Engineer: What surface of the toxin CcdB does this nanobody cover?

The target is: MAQYKVYRNRRPSRGEIPFLLDVQSNLVTTSSRIVVPLVRRSGYEMLYSRLNLELTVDGAAVVASFSDLAALDERELNEVVADLSDRRDEILAAVDFLFTGH

The starting binder is: EVQLVESGGGVVQPGRSLRLSCAASGFSITFYNMHWVRQAPGKGLEWIGNIFQNGRTLYNPSLKSLVTISRDDSTNTLYLQMNSLRAEDTAIYYCARGDPWVRSNIELLDSWGKGTLVTVSS

Predicted complex (target, then binder):
Amino acid sequence: MAQYKVYRNRRPSRGEIPFLLDVQSNLVTTSSRIVVPLVRRSGYEMLYSRLNLELTVDGAAVVASFSDLAALDERELNEVVADLSDRRDEILAAVDFLFTGH
Amino acid sequence: EVQLVESGGGVVQPGRSLRLSCAASGFSITFYNMHWVRQAPGKGLEWIGNIFQNGRTLYNPSLKSLVTISRDDSTNTLYLQMNSLRAEDTAIYYCARGDPWVRSNIELLDSWGKGTLVTVSS
Repeated sequence: MAQYKVYRNRRPSRGEIPFLLDVQSNLVTTSSRIVVPLVRRSGYEMLYSRLNLELTVDGAAVVASFSDLAALDERELNEVVADLSDRRDEILAAVDFLFTGH
Repeated sequence: EVQLVESGGGVVQPGRSLRLSCAASGFSITFYNMHWVRQAPGKGLEWIGNIFQNGRTLYNPSLKSLVTISRDDSTNTLYLQMNSLRAEDTAIYYCARGDPWVRSNIELLDSWGKGTLVTVSS
């Protein structure tokens, strides 16, 4: 469980949301993690929003949909498939925009 | 073990109100979208509505004026309030669990209760 790690989504939504991006600070310890769903790019017709970040994960084209963030039980985040720490500035910019409008 | 147990069903007169309960164990309902679904005799499953993690609700448009979904996080319990009951509301009522991004697609619900029977009869 770590910020910027990408996990495989094992939930029934996995057909459209193959992956989950952990955006919660490693300094904030709770029983949950705040994740952003990585939605298959084919499920998105518009990418104009500052709340949508295009990514490639495990060979799949996906969009991080920051407006759809959710809290998950940390025990359900197990299989790490990628690390997006090299994209932290873009991820944090989307988080900042979501909460502050800036 | 994930379990969902519905209660509060029974025989009720038309025009009356009824509240169903769904006790959840093995997981916290605060991490899921929780749903109510019903099945009238000889009919298919009909999605009633859900409650999202943030407390917002979404209802089947045909039932929106008749039902209210709520939850009590401290007791891990989901509720369905039904008003102005009619004979066509006779059904087995199920609660079910969906991940945070599941809406009305009942095929994506991953855990179901056994159901509680509501009979609306004069």

Analyst: It covers a largely nonpolar patch of beta strands and the more polar loops beside it. Every structure and binding outcome discussed here is computed, and nothing has been measured.

Engineer: Round 1 mutates the binder with Y32W/L108Q. Y32, in CDR1, hydrogen-bonds to target E76, and L108, in CDR3, rests on target P12. Would the variant bind better or worse than the start?

Analyst: Worse, by prediction. It has no reliable placement on the target, so its contacts are unknown. Losing the tyrosine hydroxyl or making position 108 polar could each be responsible.

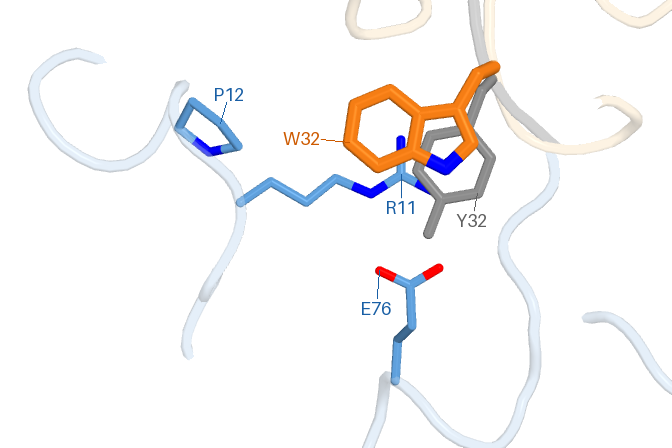
Y32W is shown with target R11, P12 and E76, with the old side chain gray, the new one orange and target residues blue. These views use one predicted model apiece and draw its polar contacts as dashes; the description keeps to bonds found in a majority of the models.

Engineer: Round 2 is Q53V/D110M. Q53, in CDR2, hydrogen-bonds to the backbone of target A71, and D110, in CDR3, touches target P12. Is the interaction likely to be reinforced?

Analyst: No, it is predicted to be undermined, and the binding geometry is uncertain. Valine's side chain cannot hydrogen-bond, and methionine removes a charge. Either may matter.

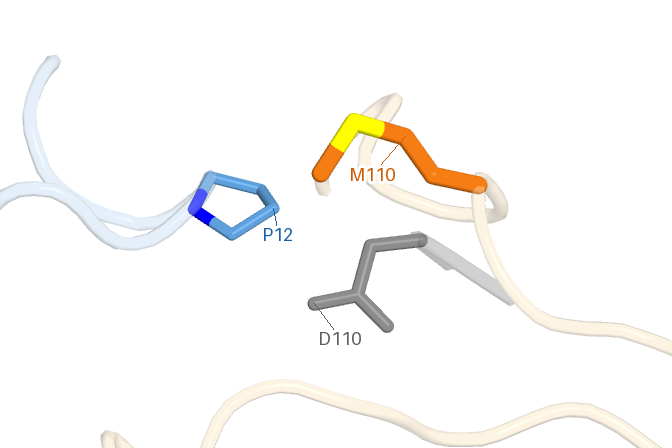
D110M is shown beside target P12, with the variant overlaid on the earlier pose.

Engineer: Round 3 is F31Y/Y32K, both in CDR1. F31 lies against target S32, A71, L72 and D73, while Y32 bonds to target E76. Would binding be weaker or stronger?

Analyst: Weaker, the prediction suggests, with no dependable pose. An added hydroxyl at 31 might crowd its neighbours, but that cannot be separated from the lysine's effect.

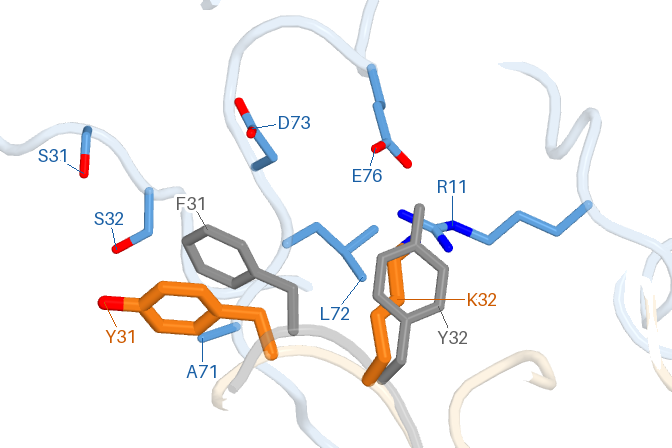
F31Y/Y32K is overlaid on the earlier pose with target R11, S31, S32, A71, L72, D73 and E76.

Engineer: Round 4 is S104R, at a CDR3 position with no steady target contact. If this variant were made, would it lose grip?

Analyst: No, its grip is predicted to tighten, and it becomes the current lead. The arginine makes no lasting contact either, so the contacts do not explain the gain.

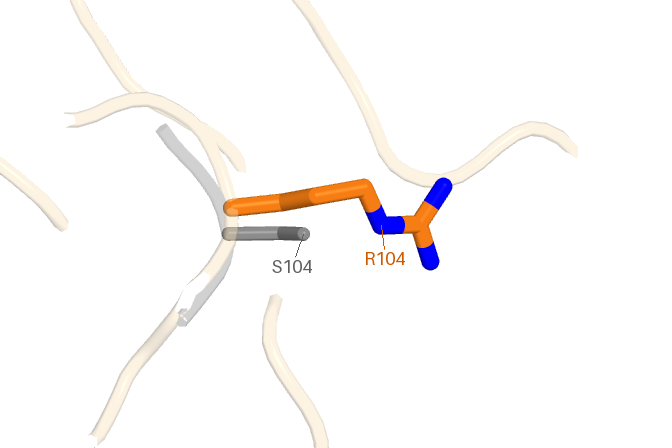
S104R is shown with no target residue near enough to draw.

Engineer: Round 5 is W101D, in CDR3. W101 nestles among target I17, L20, V35, P37, A70 and L72 and hydrogen-bonds to the backbone of target D68. Better or worse than the current lead?

Analyst: Far worse, as computed, with no credible bound arrangement. A small, charged aspartate probably cannot fill that hydrophobic patch, and it is costly to strip of water.

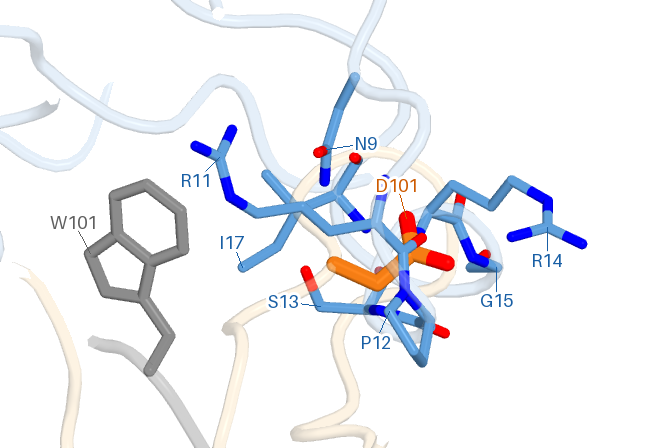
W101D is overlaid on the earlier pose with target residues including R11, S13 and I17.

Engineer: Round 6 is W101Q/L108F, replacing that same tryptophan and the leucine on target P12. Is this likely to reinforce the interaction?

Analyst: No, it is expected to undermine it severely, and the new contacts are unclear. Glutamine can donate a hydrogen bond but lacks the broad ring, a plausible cause, though the phenylalanine may contribute.

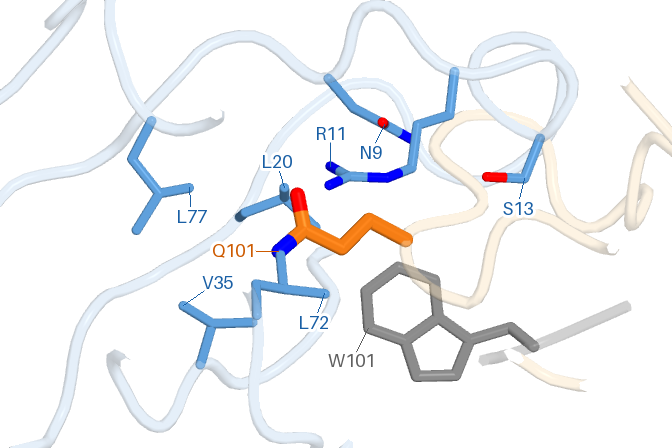
W101Q is overlaid on the earlier pose with target residues including L20, V35 and L72.

Engineer: Round 7 is N33S/Q53F. N33, in CDR1, has no consistent target contact, and Q53 bonds to the backbone of target A71. Weaker or stronger?

Analyst: Much weaker, by prediction, without a settled pose. Like valine earlier, phenylalanine cannot make the glutamine's hydrogen bond. That may explain both losses, but neither mutation appears alone.

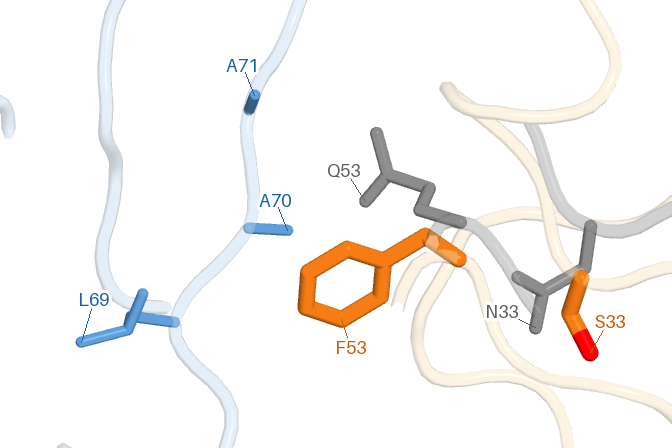
N33S/Q53F is shown with target L69, A70 and A71.

Engineer: Round 8 is F31H/D99Y. In the current lead, F31 touches target S32, L72 and D73. D99, in CDR3, leans on target R11 and hydrogen-bonds to target S13. Would the binder lose grip?

Analyst: Yes, its modelled grip loosens greatly, and its placement is unreliable. Histidine is more polar than phenylalanine, while tyrosine puts a bulky neutral ring where a small acid sits beside an arginine. Either could hurt.

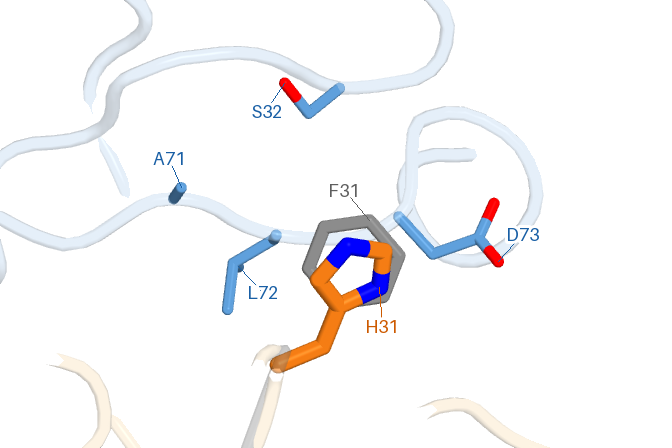
F31H is overlaid on the earlier pose with target S32, A71, L72 and D73.

Engineer: Round 9 is W101Y, swapping the tryptophan on the hydrophobic patch for another aromatic residue. Would it bind better or worse?

Analyst: Far worse in the prediction, with no trustworthy pose. Being aromatic is evidently not enough. The site probably needs the larger indole's shape, its NH for the target D68 backbone, or both.

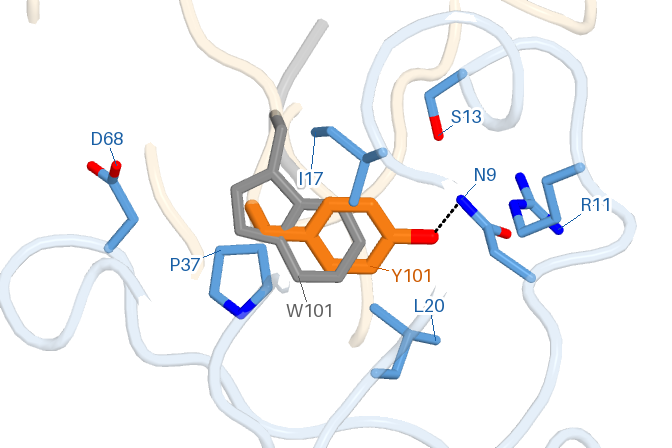
W101Y is shown with target residues including I17, L20, P37 and D68.

Engineer: Round 10 is L108G, at the leucine resting on target P12. Is the interaction likely to be reinforced?

Analyst: No, it is predicted to be badly undermined, leaving the geometry unresolved. Glycine removes the nonpolar contact and may make CDR3 floppier. Since this mutation comes alone, the leucine appears important despite its modest footprint.

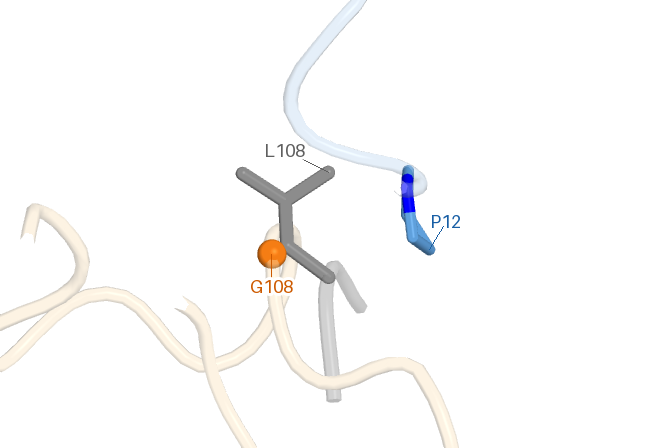
L108G is shown beside target P12.

Engineer: Round 11 is P100V. This CDR3 proline sits against target A70 and L72. Would the variant bind weaker or stronger?

Analyst: Much weaker, as modelled, and no clear pose emerges. Valine is also nonpolar, so the proline probably supplies something more, such as a precise fit or a backbone constraint that positions binder W101.

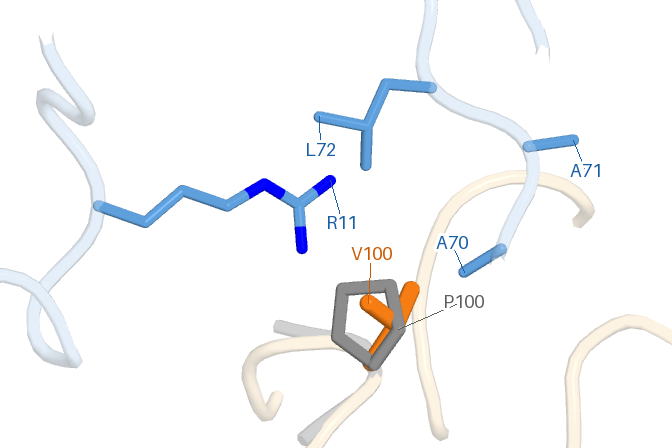
P100V is shown with target R11, A70, A71 and L72.

Engineer: Round 12 is F31N, replacing the ring against target S32, L72 and D73. Would that cost grip?

Analyst: Yes, the predicted grip loosens sharply, and new contacts cannot be assigned. Asparagine probably offers too little nonpolar surface. The paired tyrosine and histidine mutations also add polarity here, consistent with a preference for a plain hydrophobic ring.

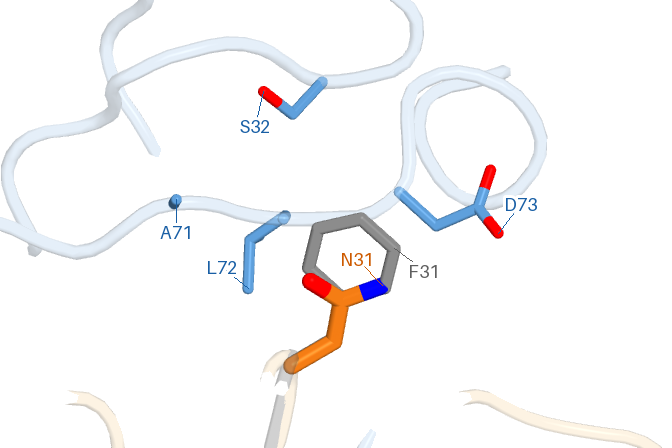
F31N is overlaid on the earlier pose with target S32, A71, L72 and D73.

Engineer: Round 13 is Y32M/W101G. Y32 bonds to target E76, and W101 covers the hydrophobic patch. Better or worse than the current lead?

Analyst: Far worse, by prediction, with no convincing placement. Removing the tryptophan side chain is the likely cause, given the other results at 101, although methionine's share is unknown.

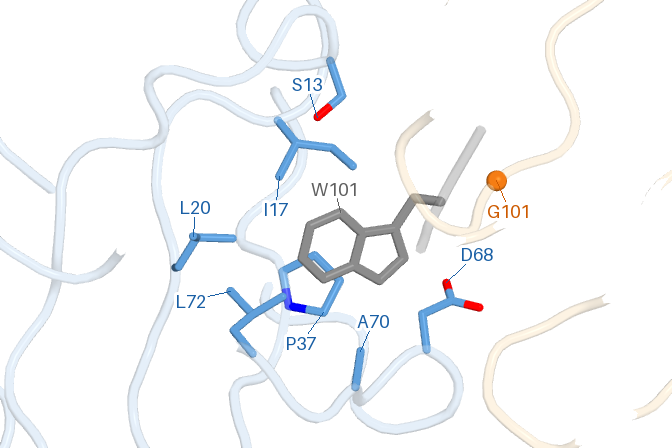
W101G is overlaid on the earlier pose with target residues including I17, L20, P37 and D68.

Engineer: Round 14 is D99H/L108Y. D99 meets target R11 and S13, and L108 meets target P12. Is the pair likely to reinforce binding?

Analyst: No, binding is expected to suffer heavily, and the pose is uncertain. Both mutations put larger rings against one target loop, so crowding or the lost negative charge could be responsible.

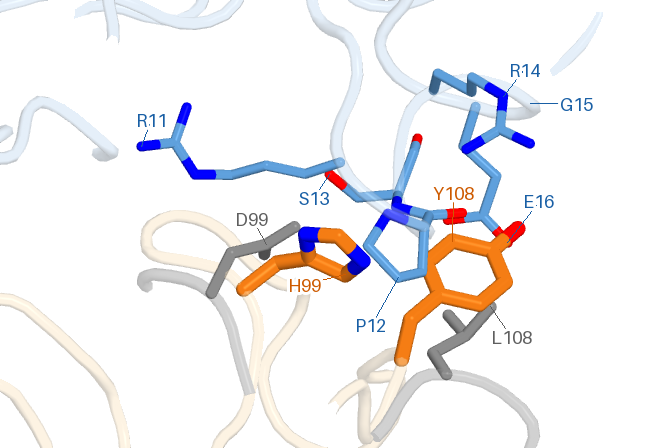
D99H/L108Y is overlaid on the earlier pose with the target stretch from R11 to E16.

Engineer: Round 15 is Y32N/E107K. Y32 bonds to target E76, while E107, in CDR3, has no persistent target contact. Weaker or stronger?

Analyst: Stronger, by prediction, so both join S104R in the current lead. Binder N32 hydrogen-bonds to target R11 instead, and binder K107 has no steady partner. Binder D110 gains a salt bridge to target R11, while binder R97 now sits near that same positive charge. The new bonds may outweigh the repulsion, but neither mutation can be credited alone.

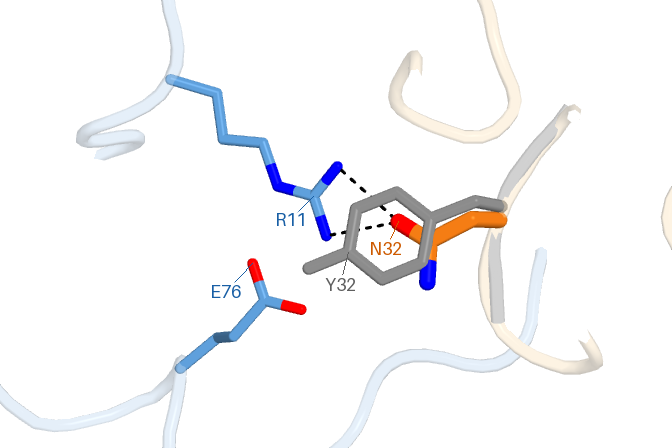
Y32N is shown with target R11 and E76.

Engineer: Round 16 is N32S/P100E. N32 bonds to target R11, and P100 contacts target A70 and L72. Would this variant lose grip?

Analyst: Yes, its computed grip loosens a great deal, with no reliable pose. Glutamate brings charge to a nonpolar spot and, like valine, removes the proline's constraint. Serine may also be too short to reach target R11.

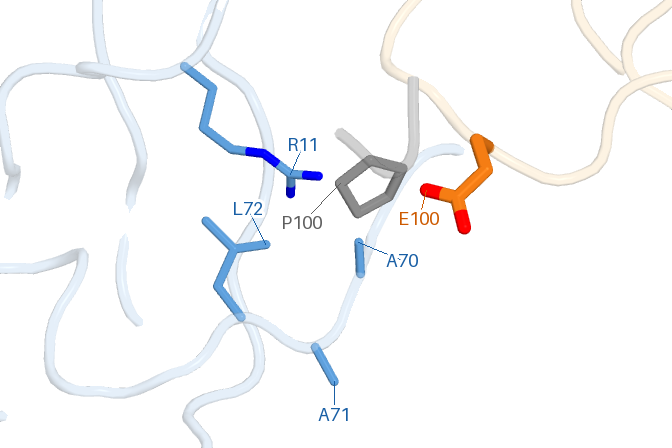
P100E is shown with target R11, A70, A71 and L72.

Engineer: Round 17 is F52L/D110E. F52, in CDR2, makes no regular target contact. D110 forms the salt bridge to target R11 and touches target P12. Better or worse?

Analyst: Better, as predicted, and both mutations enter the current lead. Binder E110 keeps the same partners, and binder L52 gains none. Glutamate's extra reach might ease the salt bridge, but the contacts do not reveal which mutation helps.

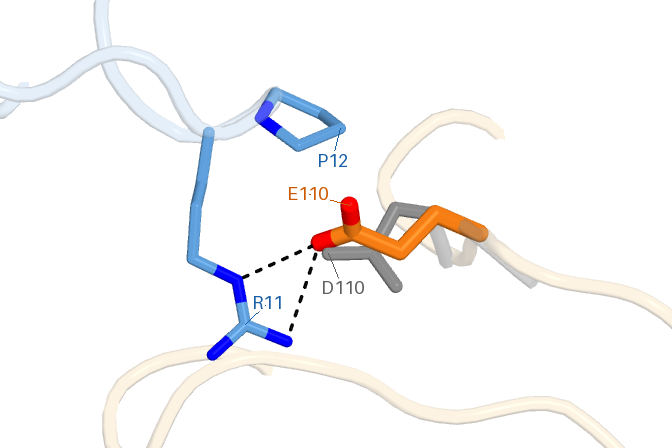
D110E is shown with target R11 and P12.

Engineer: Round 18 is D99E/P100A. D99 contacts target R11 and S13, and P100 rests on target A70 and L72. Is the interaction likely to be reinforced?

Analyst: No, it is predicted to be greatly undermined, with no dependable geometry. The longer acid might misplace the bond to target S13, or losing the proline might suffice, as P100V suggests.

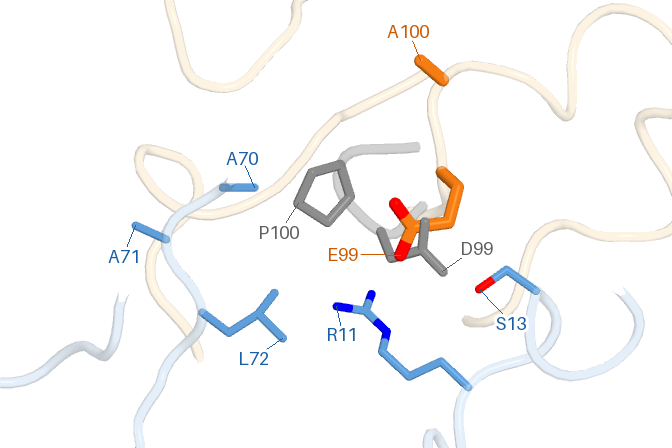
D99E/P100A is overlaid on the earlier pose with target R11, S13, A70, A71 and L72.

Engineer: Which design is best overall?

Analyst: The round 17 design, carrying Y32N/F52L/S104R/E107K/D110E. It is predicted to bind far better than the start, with moderate confidence in its modelled interface.

Its sequence is: EVQLVESGGGVVQPGRSLRLSCAASGFSITFNNMHWVRQAPGKGLEWIGNILQNGRTLYNPSLKSLVTISRDDSTNTLYLQMNSLRAEDTAIYYCARGDPWVRRNIKLLESWGKGTLVTVSS

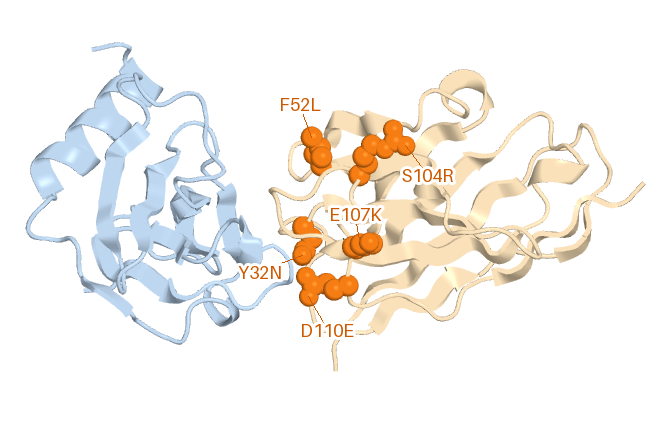
The final complex shows the target in pale blue and the binder in pale orange, with side chains that differ from the start as orange spheres.

Engineer: What does this target want from a binder?

Analyst: The predictions favor a nonpolar centre with specific shapes. Binder W101 covers the patch around target L20, V35 and P37 and bonds to the target D68 backbone. Binder P100 fits against target A70 and L72, binder F31 against target S32, A71 and D73, and binder L108 against target P12.

Around that centre, they favor polar partners, though this evidence comes from paired mutations: binder D99 for target S13, binder Q53 for the target A71 backbone, and binder N32 and E110 for target R11. Binder R104 is favored too, and L52 and K107 come with improved designs, all without steady target contact.

They argue against shrinking the binder's W101, even to tyrosine, replacing its P100, making its F31 polar, removing its L108 side chain, or putting a bulky ring at its position 99.